# Interface mutations in a minibinder against a death-on-curing family toxin

The target was a bacterial death-on-curing family toxin from a type II toxin-antitoxin system.

Target sequence: MLEIANILTIHERLIHEFGGTLGLRDNELLESAISRPFQTFDSKDLYPTIEEKASAIIESIVTNHPFIDGNKRTGYTLFRLLLLSGGKDIDCSQKEKYKFVISIAERRLDYEEILKWTRGKITPAS

Starting binder sequence: MSPETQEAVDKAVKFVKRNAKKKGIGDEDTAVLILKIMVIAKDAGAKALKALLKDLEKAEKKKGEALSYKDLAKVIRKYSKPYLHLL

The predicted pose of the binder on its target:
Amino acid sequence: MLEIANILTIHERLIHEFGGTLGLRDNELLESAISRPFQTFDSKDLYPTIEEKASAIIESIVTNHPFIDGNKRTGYTLFRLLLLSGGKDIDCSQKEKYKFVISIAERRLDYEEILKWTRGKITPAS
Amino acid sequence: MSPETQEAVDKAVKFVKRNAKKKGIGDEDTAVLILKIMVIAKDAGAKALKALLKDLEKAEKKKGEALSYKDLAKVIRKYSKPYLHLL
């Protein structure tokens, strides 16, 4: 389970370091986004792998906009932190990373397409 | 967070951002490195962050140029192993 207080601290730091307006626009959307990776149905994880969990959280944060600003950066950072917690990272160009996040924000990638991208770029963490 | 720990965080973050600017490390990777520093601050406190900063400075001096993302991540990893319980 991800702790909402820690996510708020992460968001606040990212706003401080990269700019934007600090603020939570919708608490229920944030709670939903951080809970989604750990949801179960019929006592089974809906997102069993760390890749699936990371793909779920970036989709929710980036598309549902729980924050006033920094939804793209916060979503991507949480995506990377979840992968790192499973010993995995992303290995691709800066341009590819940027395009990935923008494609999610523009709703050009659904969950399965996000997961496919993730699996295609994953590498053991440094 | 104690003032000592906050100062240590700020110094480590400044180091990372300076290297990011010099090496052309994108904001996506820079943000990840900053958050790893914050995890270390929460988990291990000012002493670990001061040791991390010394190791970062030593690595930069040995390399003779600004550190890449992989260089920075490698040094930081020594201090930030258990992410999951902190998230």

All structures and binding effects described here were computed, not measured.

## 1. K74→R

Binder K74, in helix 4, had no lasting contact with the target. With K74→R, computed binding was essentially unchanged, and the starting design was retained. Arginine found no steady partner either.

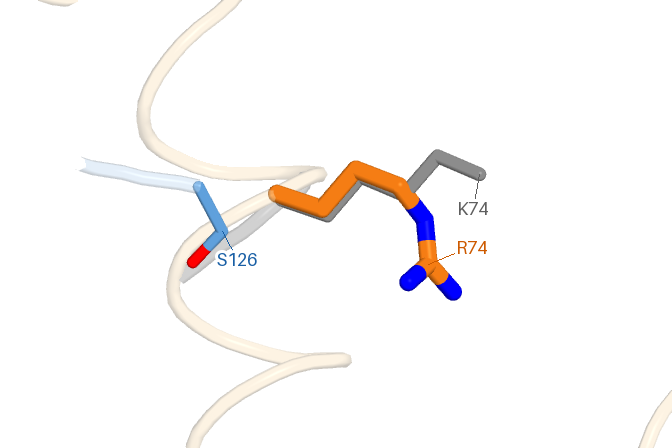
K74→R near target S126, with the old side chain gray, the new one orange and the target blue. Here and below, any dashes link polar atoms that lie close in one sampled model; some don't hold up in repeat predictions, and the text doesn't count them.

## 2. D29→E and V32→F

In binder helix 2, D29 formed salt bridges with target R80 and K97, while V32 lay against R80. The double mutant ranked worse and was set aside. Glutamate kept both bridges and phenylalanine still met R80, but binder L35, K36 and Y69 lost contacts with target L14, L84 and D89, respectively. The added bulk may have displaced these neighbors.

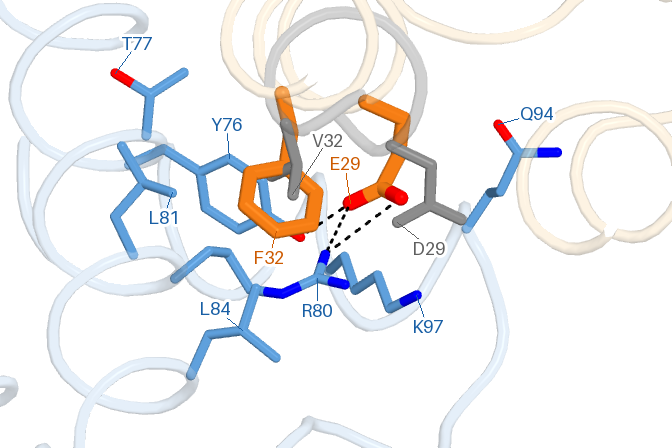
D29→E and V32→F with target Y76, R80, K97 and nearby residues.

## 3. K70→H

Binder K70, in helix 4, only grazed target D91. The K70→H mutant ranked level with the start and was not kept. Histidine formed a hydrogen bond to target S126, which apparently added little.

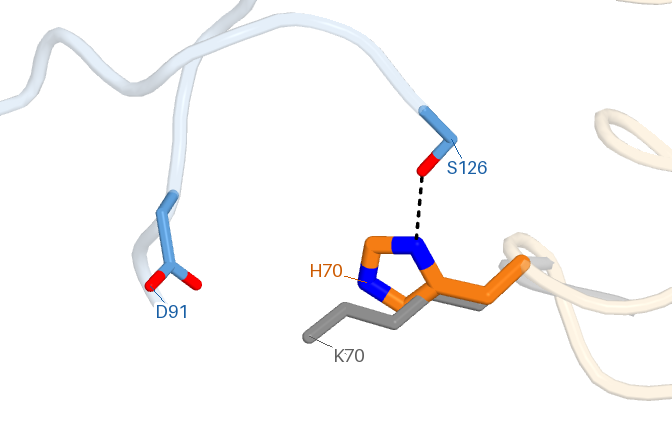
K70→H with target D91 and S126.

## 4. D27→E and L35→Y

In binder helix 2, D27 touched target F18 and paired with R73, while L35 sat against target I10, L14, T77 and L81. Computed binding fell sharply, and both mutations were dropped. Glutamate preserved the contacts at position 27, whereas tyrosine lost target L14 and T77, suggesting that its ring fitted this largely nonpolar patch poorly.

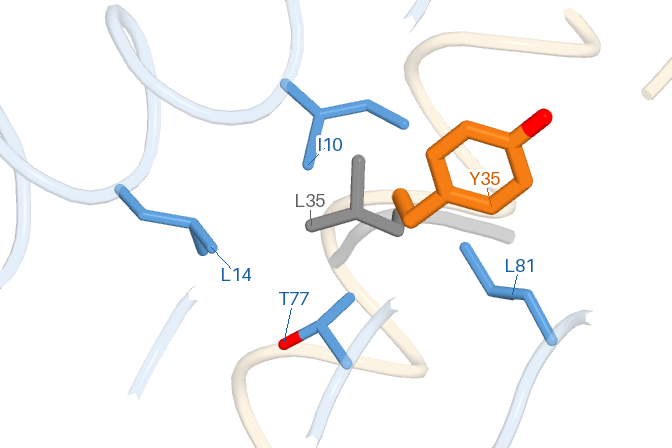
L35→Y with target I10, L14, T77 and L81.

## 5. K17→H

Binder K17, in helix 1, formed a salt bridge with target E17 and a hydrogen bond to its backbone. K17→H made no appreciable difference to the ranking and was not adopted. Histidine hydrogen-bonded to target E17 and rested on F18, perhaps offsetting the lost charge pair.

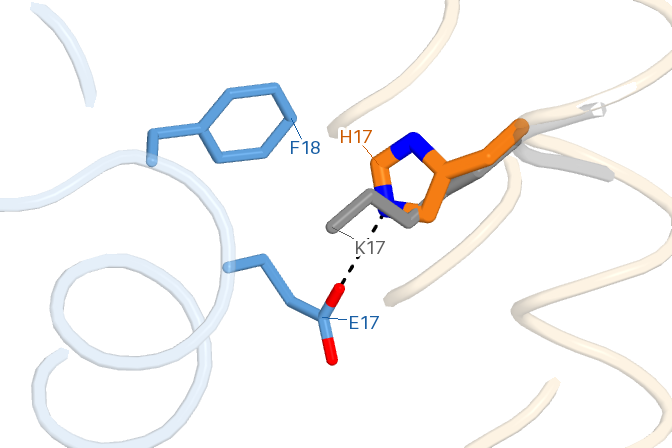
K17→H with target E17 and F18.

## 6. L35→W

This mutation replaced only the binder leucine facing target I10, L14, T77 and L81. It was predicted to weaken binding greatly, so leucine stayed. Like tyrosine, tryptophan reached only I10 and L81. The larger side chain touched fewer target residues, probably because it could not settle between the helices.

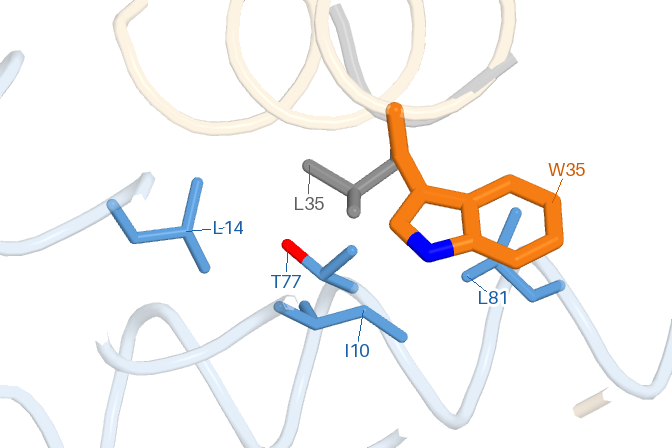
L35→W with target I10, L14, T77 and L81.

## 7. D43→F

Binder D43, further along helix 2, made no persistent target contact. D43→F ranked better and became the best design so far. Phenylalanine did not engage the target either. Binder K42 and L87 now leaned on target N6, while L86 lost its hydrogen bond to N6 and L87 left target L2. These shifts did not clearly explain the gain.

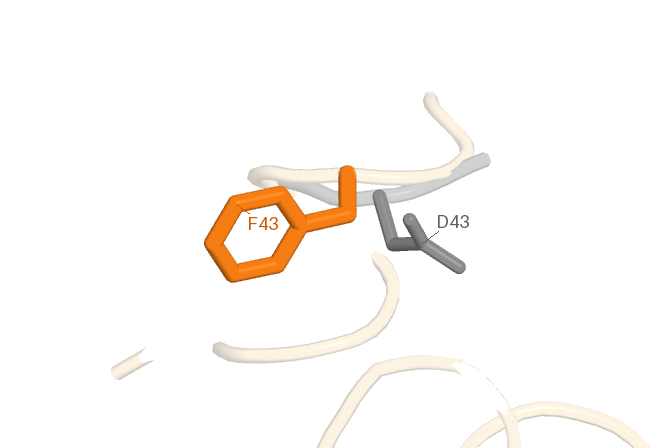
D43→F, with no target residue close enough to be drawn.

## 8. D27→E and D29→E

Both mutations lengthened acidic binder side chains: D27 paired with target R73, and D29 with target R80 and K97. Computed binding held roughly steady, and neither was carried forward. All these salt bridges survived, so charge seemed to matter more than length. The tolerance of E29 also cast suspicion on V32→F in mutant 2, although that mutation was never tested alone.

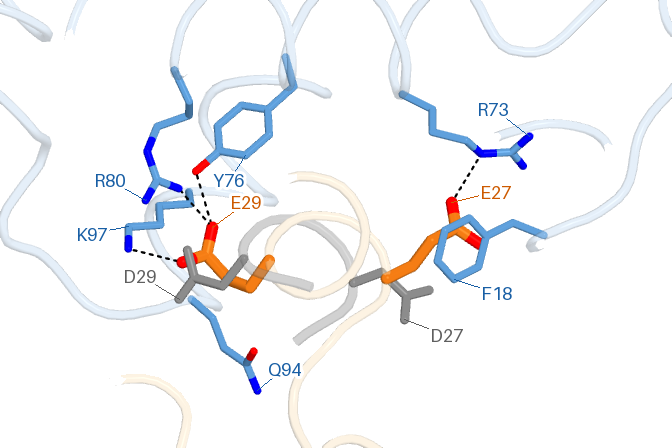
D27→E and D29→E with target R73, R80, K97 and nearby residues.

## 9. A31→L and I34→K

In binder helix 2, A31 contacted target F18 and R73, and I34 lay on target E17 and F18. This mutant ranked far worse than the best design so far and was discarded. Leucine additionally reached target L14 and lysine paired with E17, but binder D10, K17 and D27 lost their salt bridges to target R13, E17 and R73. The new contacts seem to have come at the expense of the surrounding charge network.

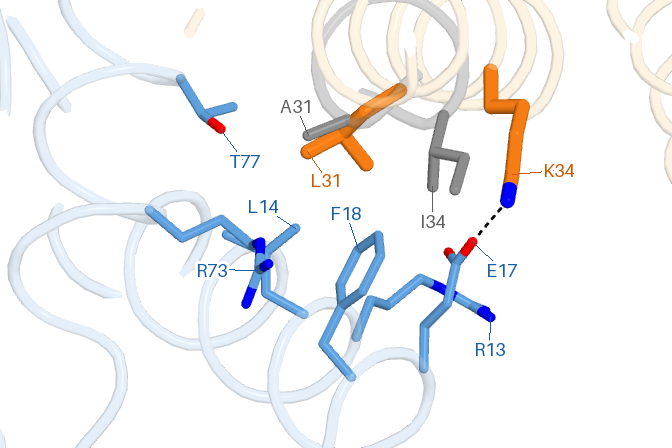
A31→L and I34→K with target R13, L14, E17, F18, R73 and T77.

## 10. I25→Y and L35→F

Binder I25, in a loop, brushed target Q94, while L35 touched target I10, T77 and L81. Computed binding went down, and the pair was rejected. Both new residues kept the same partners, but binder M38 lost target T9 and binder L87 no longer leaned on N6. A ring at position 35 was again a plausible cause, though not an isolated one.

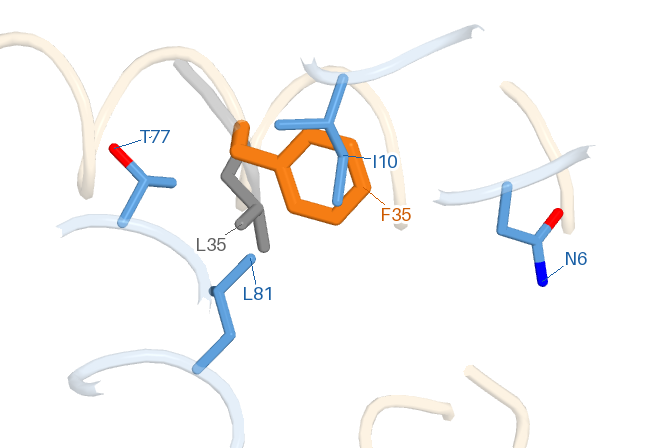
L35→F with target N6, I10, T77 and L81.

## 11. V13→D and R77→N

Binder V13, in helix 1, made marginal contact with target R13 and E17, as did binder R77, in helix 4, with target A125 and S126. Together, the mutations were predicted to strengthen binding, and both joined F43 in the best design so far. D13 formed a salt bridge with target R13 as binder D10 lost its own, and N77 remained peripheral. The new charge pair may have been better placed, but the two mutations' effects could not be separated.

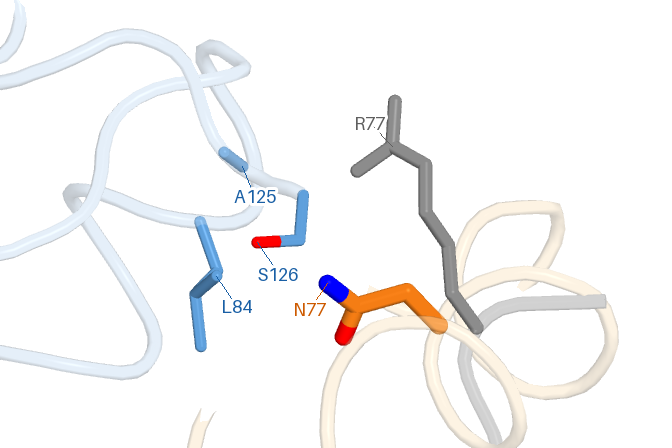
R77→N with target L84, A125 and S126.

## 12. K17→N

Binder K17 now lay along target E17 as well as forming a salt bridge with it. K17→N ranked worse, so lysine was retained. Asparagine offered only a hydrogen bond, and binder I34 also lost touch with E17. Unlike histidine earlier, it gained no contact with target F18 that might have compensated for the missing charge.

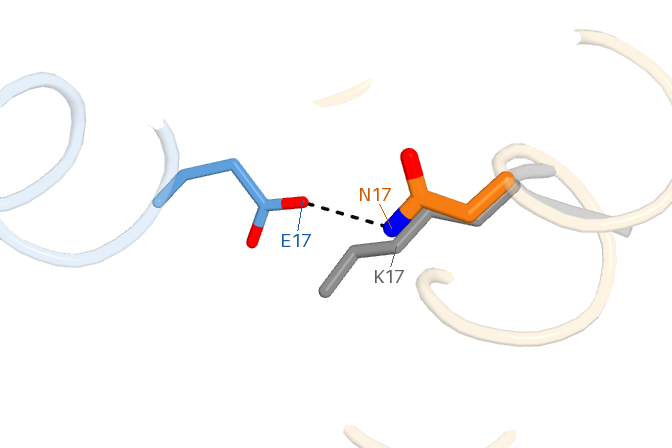
K17→N with target E17.

## 13. D29→W and I34→E

Binder D29 bridged target R80 and K97, and I34 rested against target R13 and E17. Computed binding dropped steeply, and the mutant was abandoned. It could not be placed reliably on the target, leaving its contacts unknown. Removing an acid from two basic partners and adding one beside target E17 could each have been costly.

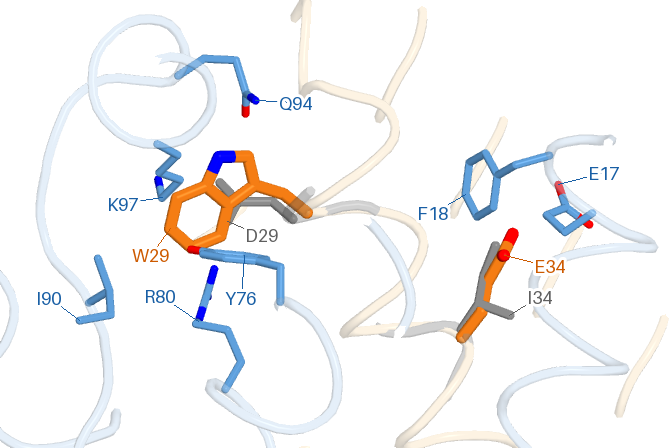
D29→W and I34→E laid onto the earlier design's pose, with target residues including E17, F18, R80 and K97.

## 14. E28→W and I34→Y

Binder E28, in helix 2, touched target Y76 and K97 and hydrogen-bonded to Q94, while I34 met target R13 and E17. The ranking hardly moved, and the best design so far stood. Tryptophan spread across target K72, R73, Y76, Q94, K97, Y98 and V101, and tyrosine added F18, but binder K17 lost its salt bridge to E17. Both sites accommodated rings, with the extra contact perhaps balanced by that loss.

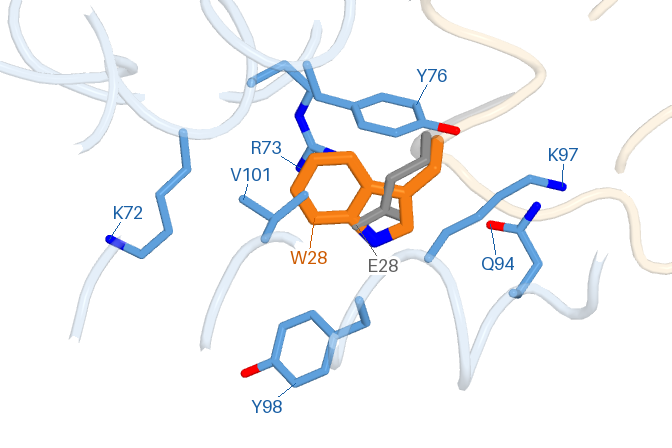
E28→W with target K72, R73, Y76, Q94, K97, Y98 and V101.

## 15. I34→K

Here I34→K was made alone, replacing the binder isoleucine against target R13 and E17. It was predicted to weaken binding and was not kept. K34 paired with target E17 while binder K17 lost that bridge, as in mutant 9. The lysines probably competed for one acid, so nonpolar contact was surrendered without a net gain in charge pairing.

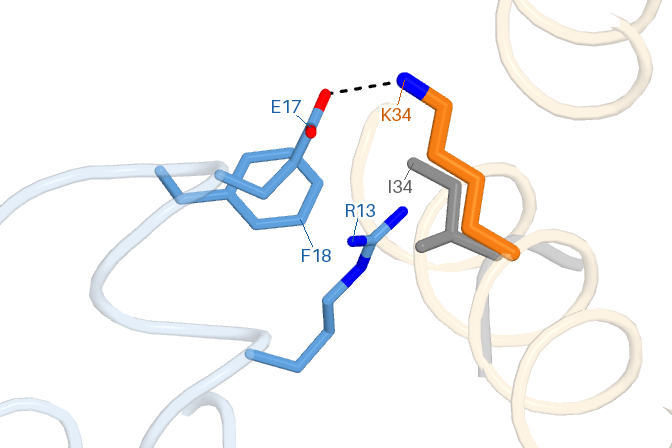
I34→K with target R13, E17 and F18.

## 16. D29→Q and L35→F

Binder D29 paired with target R80 and K97, and L35 contacted target I10, L14 and T77. The combination ranked far worse and was dropped. No dependable bound arrangement emerged, so contacts could not explain the result. Losing the charge at position 29 may have compounded the poor fit of a ring at 35.

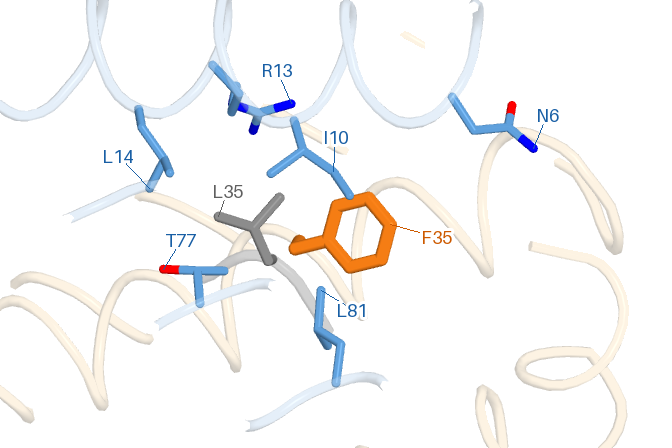
L35→F with target N6, I10, R13, L14, T77 and L81.

## 17. L35→G and K36→Q

Binder L35 lay against target I10, L14 and T77, and its neighbor K36 against target L84. Computed binding went up, making this mutant the best design so far. Glycine only skimmed target T77 and L81, while glutamine kept the L84 contact. Binder V9 and D10 engaged target R13 as I34 left it, although binder D13 came near the like-charged target E17. Removing bulk may have let the helices settle differently, but neither mutation could be credited alone.

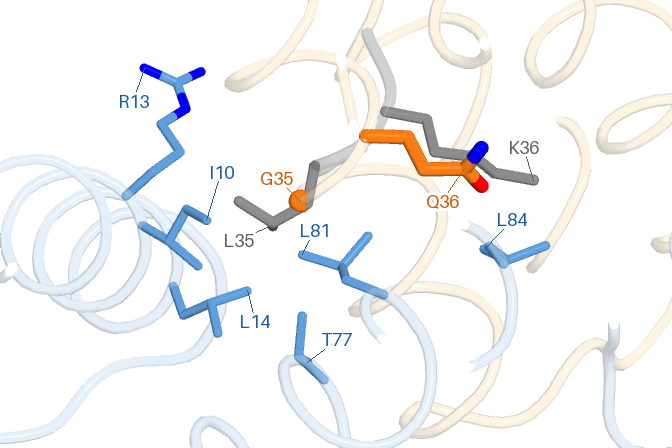
L35→G and K36→Q with target I10, R13, L14, T77, L81 and L84.

## 18. D13→V and N77→R

These mutations restored two starting residues. Binder D13 paired with target R13 beside E17, and N77 hydrogen-bonded to the backbone of target S126. The mutant ranked about the same, so D13 and N77 remained. Valine touched target E17, while arginine met target A125 and bonded to the backbone of L84. The advantage seen in mutant 11 apparently depended on context, perhaps because repulsion from E17 now offset the D13 salt bridge.

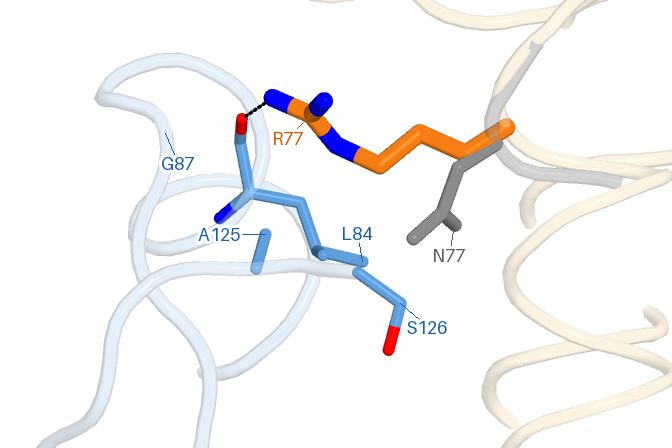
N77→R with target L84, G87, A125 and S126.

## The final design and the target's preferences

The best design overall was mutant 17, carrying V13→D, L35→G, K36→Q, D43→F and R77→N. It ranked far better than the start, and its interface was predicted with confidence.

Final binder sequence: MSPETQEAVDKADKFVKRNAKKKGIGDEDTAVLIGQIMVIAKFAGAKALKALLKDLEKAEKKKGEALSYKDLAKVINKYSKPYLHLL

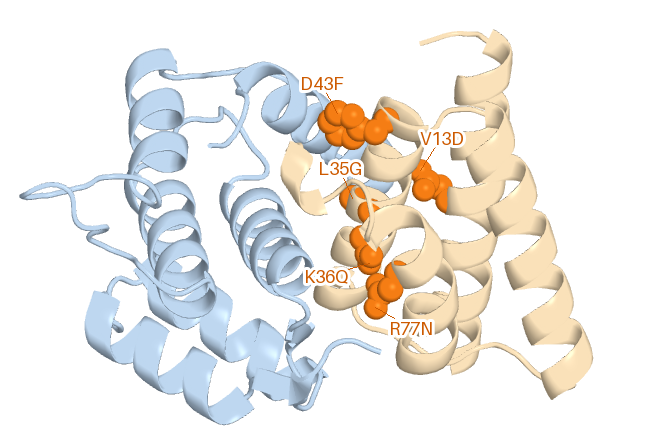
The final complex, with the target pale blue, the binder pale orange and side chains that differ from the start as orange spheres.

Binder helix 2 carried most of the modelled interface. The predictions favored acids at positions 27 and 29, facing target R73, R80 and K97, with aspartate or glutamate serving similarly. They favored compact nonpolar residues at 31 and 32, although larger ones were tried only in pairs, and an uncharged residue at 34 against target E17 and F18. At 35, glycine together with Q36 ranked above leucine with K36.

On helix 1, the favored arrangement placed an acid at 10 or 13 near target R13 and lysine at 17 against target E17, with histidine tolerated. Phenylalanine was preferred to aspartate at 43, for reasons the contacts left unclear.

The predictions argued against aromatic residues at binder position 35, lysine at 34 and asparagine at 17. On the weaker evidence of paired mutations, they also argued against adding an acid at 34 or removing the one at 29.